# An antibody Fv against a DUF6751 family protein

A glutamate on a helix, surrounded by heavy-chain residues and with more acids close by, is the landmark of this site. The target is a DUF6751 family protein from Oscillospiraceae, possibly a single domain of it. Every structure and change in binding described here is predicted, and none is measured.

Target: MIKAIETVTVVNHTLDGDDDIFRCTVVRGASWYWQNNVSVSESGLNSARLLKCRIPAGNVPEGLTVNPGDKIVLGALESVSAEEFGELAHTHESATVLDVHRNLFGVNRHIYIEGA

Starting design: VH: QVQLQQSDAELVKPGASVKISCKASGYTFTSKAIHWVKQKPEQGLEWIGYIFPKNGKTKYNEKFKGKATLTADKSSSTAYMQLNSLTSEDSAVYFCKMNAAGYWGQGTTLTVSS VL: DIVMTQSQKFMSTSLGNRVSVTCKASQNVGRLLAWFQQKPGQSPKTLIYSASSRFSGVPDRFTGSGSGTDFTLTINNVQSEDLAEYFCQQYDDLPFTFGGGTKLEIK

Numbering is sequential along each chain, with no antibody scheme applied. Binder residues are marked heavy or light. In the starting design, the heavy chain meets the target's helical E83 and E87, while the light chain spans the H13 and L15 strand, the D18 loop, K71 and the helix up to H90.

## The heavy chain at the acidic helix

The first candidate is heavy Y50D, replacing a CDR-H2 tyrosine that rests against target E83 and hydrogen-bonds to E87. Where this swap is made, predicted affinity falls steeply. No reliable pose emerges, probably because the new carboxylate is repelled by the glutamates.

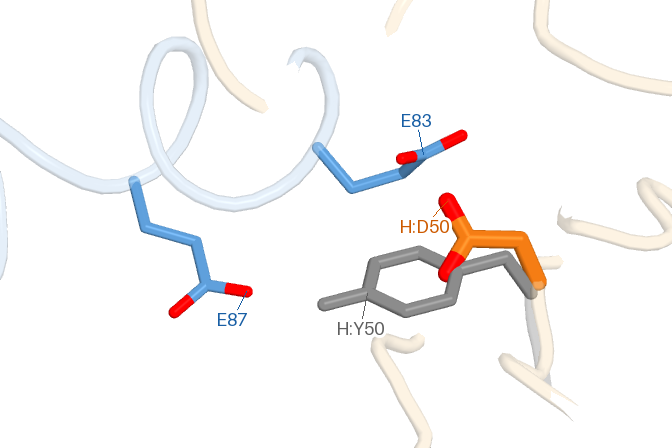
Heavy Y50D laid onto the earlier pose by target E83 and E87, with the old side chain gray, the new one orange and target residues blue. Here and below, any dashes link polar atoms that lie close in one sampled model; the text follows the consensus of the predictions, so the two can differ.

Heavy K54N changes a lysine in the same loop that has no stable contact with the target. Given this swap, binding is expected to be about the same. The asparagine finds no partner either, and light S50 loses touch with target L15. The starting design stays in place.

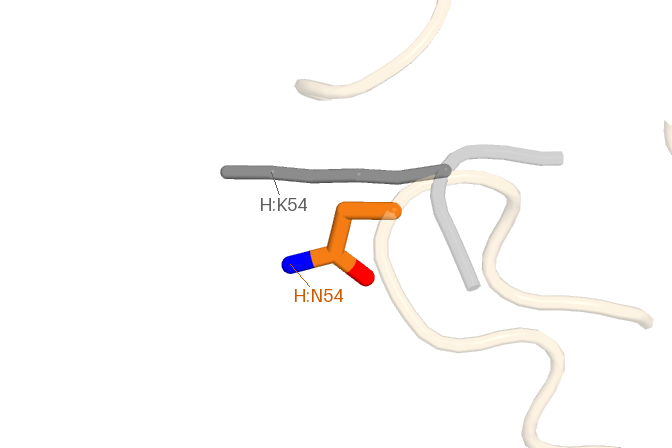
Heavy K54N, with no target residue close enough to be drawn.

## The light chain along the strands and the D18 loop

Light R31I/F96T alters an arginine that grazes target H13 and a phenylalanine that grazes G86. The computed verdict is strongly detrimental. The complex has no dependable pose, which such faint contacts do not explain, and neither swap can be blamed alone.

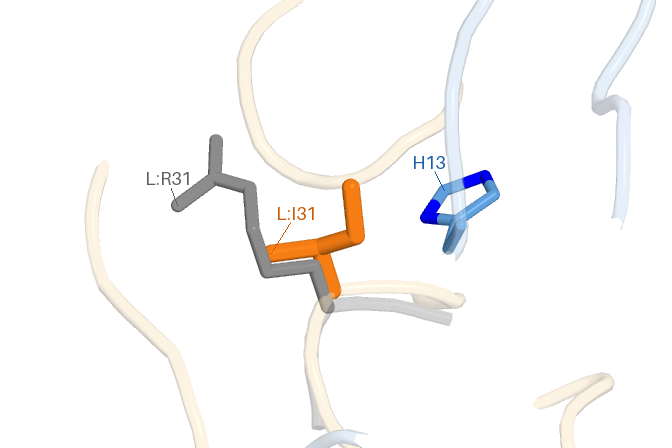
Light R31I laid onto the earlier pose beside target H13.

Light F55K replaces a CDR-L2 ring lying against target D18. This candidate is expected to bind about as well as the best design so far, and it is not kept. The lysine still lies along D18 and hydrogen-bonds to its backbone, so a long flexible chain can apparently stand in for the ring.

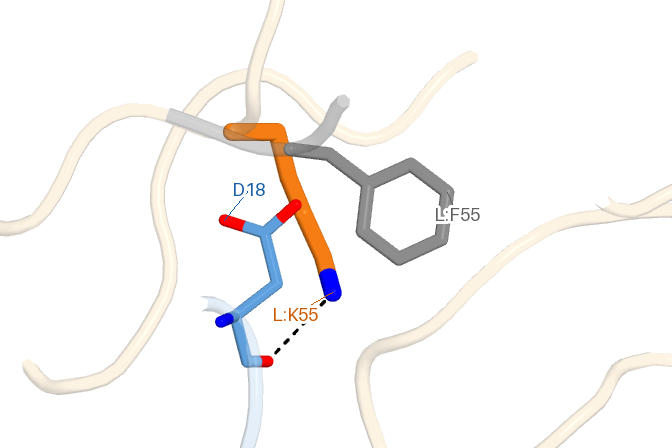
Light F55K beside target D18.

Light S50L/D92S changes a serine touching target L15 and an aspartate salt-bridged to K71. With both swaps, modelled affinity drops sharply. No trustworthy pose remains. Crowding at L15 and loss of the salt bridge are both plausible causes.

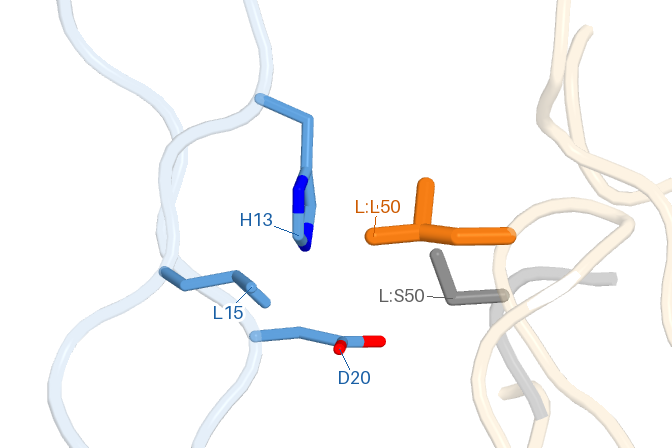
Light S50L near target H13, L15 and D20.

Light Y49L replaces a framework tyrosine that lies against target D18 and hydrogen-bonds to it and to the G17 backbone. Given this swap, the model expects improved binding, and it is carried forward. Leucine gives up those bonds but touches both L15 and D18, while heavy N99 gains a hydrogen bond to target D19. A smaller nonpolar group may let this stretch settle more snugly.

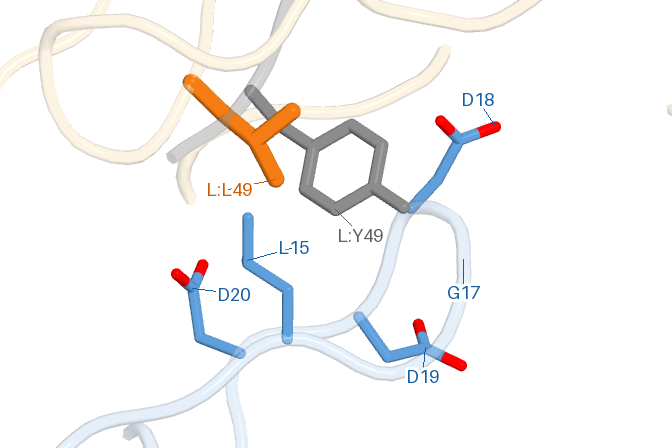
Light Y49L among target L15, G17, D18, D19 and D20.

Light S56L removes a serine that hydrogen-bonds to target D18 through both backbone and side chain. The prediction comes out detrimental. Leucine only brushes D18, suggesting that this acid needs a polar partner here.

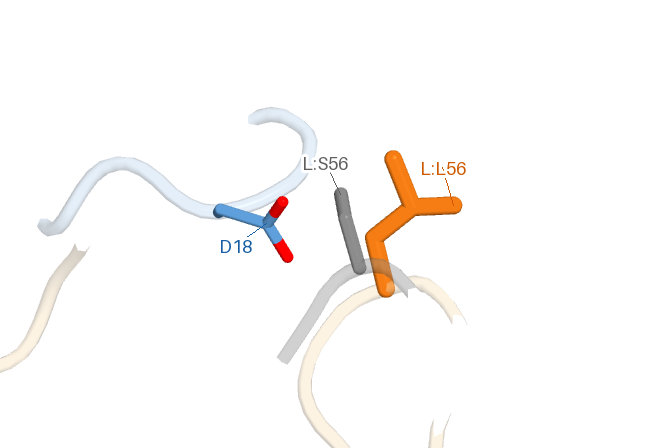
Light S56L beside target D18.

## The CDR3 loops and the helix

Light D93S changes a CDR-L3 aspartate hydrogen-bonded to target H90. The candidate is predicted to bind about as well as the best design so far and is set aside. Serine merely skims K71, G86 and A89, and light N28 loses contact with target L98. The H90 bond seems dispensable.

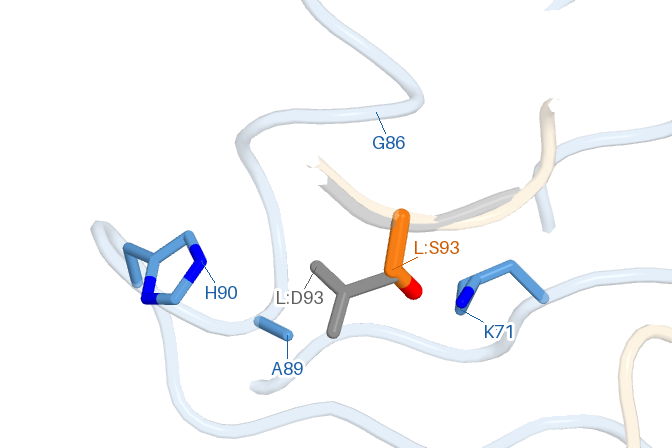
Light D93S near target K71, G86, A89 and H90.

Heavy Y50N returns to the tyrosine against target E83 and E87. Here predicted affinity is preserved, and the swap is not adopted. Asparagine makes no lasting contact and heavy A33 leaves E83, but heavy K59 gains a salt bridge to E87, which may compensate. Since this neutral side chain is tolerated, the similarly sized aspartate probably suffered for its charge.

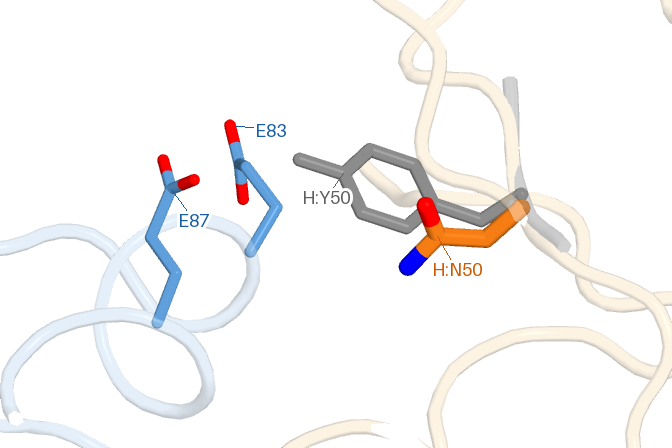
Heavy Y50N near target E83 and E87.

Light L49Y/F96V restores tyrosine in place of the leucine touching target L15 and D18, and shrinks the phenylalanine now resting on G86. Given the pair, expected binding is greatly diminished. No credible pose is found. This candidate differs from the starting design only by light F96V, which implicates the missing ring. It may fill space over the glycine or brace the junction between the heavy and light chains.

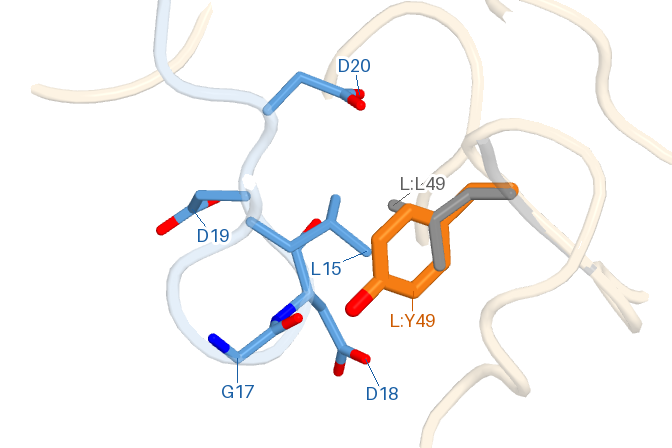
Light L49Y laid onto the earlier pose among target L15, G17, D18, D19 and D20.

Heavy N99D changes the CDR-H3 asparagine hydrogen-bonded to target D19. The model judges it severely detrimental. The pose becomes uncertain, probably because a hydrogen-bond donor has turned into a negative charge near D19 and E83.

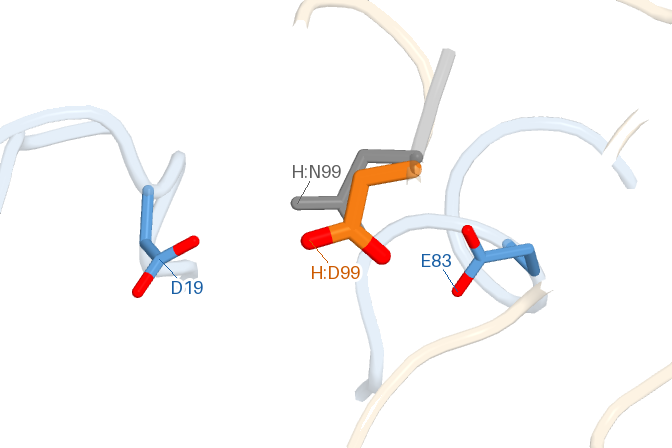
Heavy N99D laid onto the earlier pose near target D19 and E83.

## The strand at H13 and L15

Light S50V enlarges the serine touching target L15. This candidate is predicted to bind less tightly than the best design so far. Valine reaches H13 as well as L15, but its branched shape may crowd the strand.

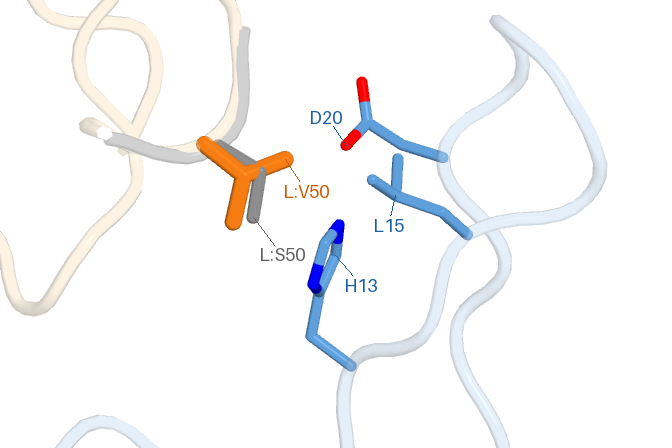
Light S50V near target H13, L15 and D20.

Light S50R puts a long, positive side chain at the same L15 contact. With arginine there, predicted affinity declines. It lies against H13 and L15 and hydrogen-bonds to both the backbone and side chain of H13. Added contacts pay off for neither valine nor arginine, so the position appears to prefer a small residue.

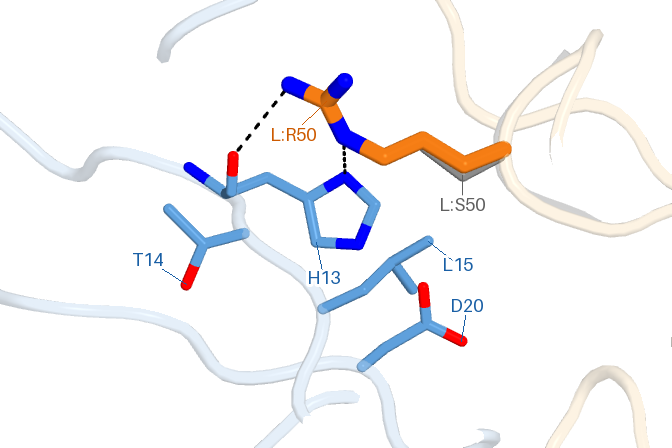
Light S50R near target H13, T14, L15 and D20.

## The helix end, K71 and the D18 loop

Light L94I changes a leucine that lies against target G86 and E87, with its backbone hydrogen-bonded to the G86 backbone and to H90. Given this swap, the model expects better binding, and it is kept alongside light Y49L. The backbone bonds persist while the side chain now meets E87 and H90, suggesting that earlier branching fits this helical turn better.

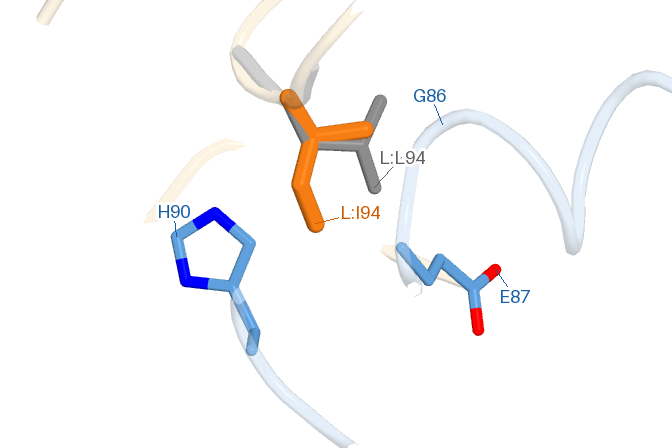
Light L94I against target G86, E87 and H90.

Heavy A100L with light D92N changes an alanine that just reaches target E83 and an aspartate that by now only brushes K71, F85 and G86. The computed verdict is beneficial, and both swaps are carried forward. Leucine covers A82 and E83, while asparagine hydrogen-bonds to T96 and makes a backbone hydrogen bond with K71. Extra burial, new polar bonds and one less negative charge could each help, but the swaps' shares cannot be separated.

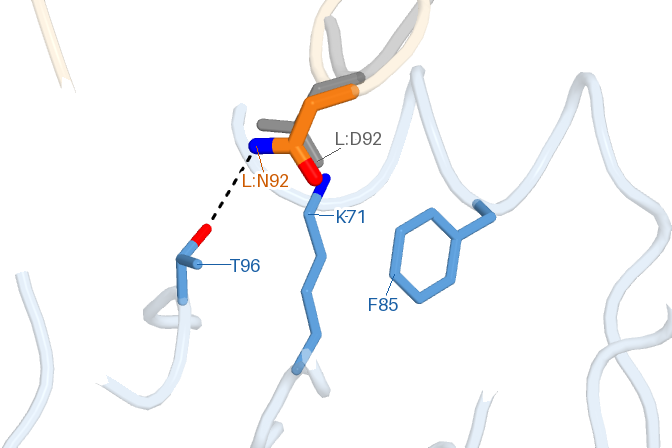
Light D92N near target K71, F85 and T96.

Light F55T shortens the ring lying against target D18. The candidate is predicted to bind more weakly than the best design so far and is dropped. Threonine still touches D18, but heavy N99 loses its bond to target D19. Lysine was tolerated here in an earlier background, so side-chain length may matter more than aromatic character.

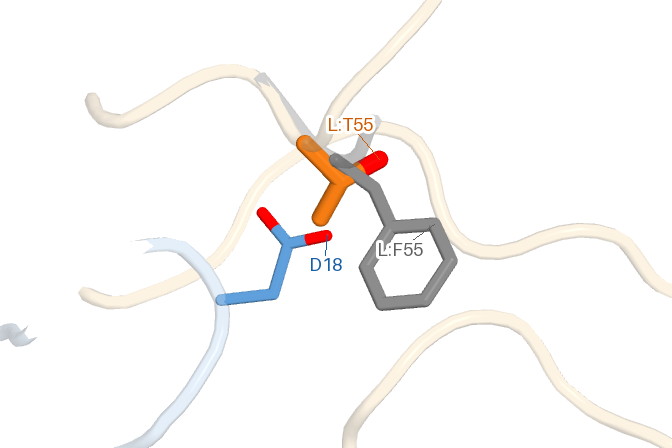
Light F55T beside target D18.

## The whole interface

The best design overall carries heavy A100L and light Y49L/D92N/L94I. It is predicted to bind far better than the starting design, with a confidently modelled interface.

Final design: VH: QVQLQQSDAELVKPGASVKISCKASGYTFTSKAIHWVKQKPEQGLEWIGYIFPKNGKTKYNEKFKGKATLTADKSSSTAYMQLNSLTSEDSAVYFCKMNLAGYWGQGTTLTVSS VL: DIVMTQSQKFMSTSLGNRVSVTCKASQNVGRLLAWFQQKPGQSPKTLILSASSRFSGVPDRFTGSGSGTDFTLTINNVQSEDLAEYFCQQYNDIPFTFGGGTKLEIK

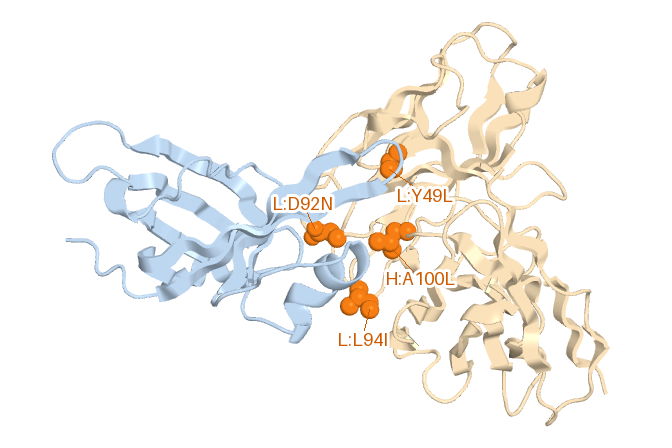
The final complex, with the target pale blue, the binder pale orange and side chains that differ from the start as orange spheres.

The predictions favor meeting this target's acids with donors and positive charges. Heavy H35, Y50 and K57 serve E83, E84 and E87, heavy K32 and N99 serve D19, and light S56 and Y91 serve D18 and D20. Of these, only heavy Y50, heavy N99 and light S56 are tested by swaps, and heavy 50 also accepts asparagine.

Nonpolar contacts are favored where their shape fits: leucine at light 49 against L15 and D18, isoleucine at light 94 against E87 and H90, and phenylalanine at light 96 over G86. Leucine at heavy 100 and asparagine at light 92 are supported as a pair. Light 50 appears to need a small side chain and light 55 a long or large one, while heavy 54 and light 93 show some freedom.

Above all, the predictions argue against an acid at heavy 50 or 99 and against shrinking light F96. They also disfavor bulk at light 50, a short side chain at light 55 and losing the hydroxyl at light 56.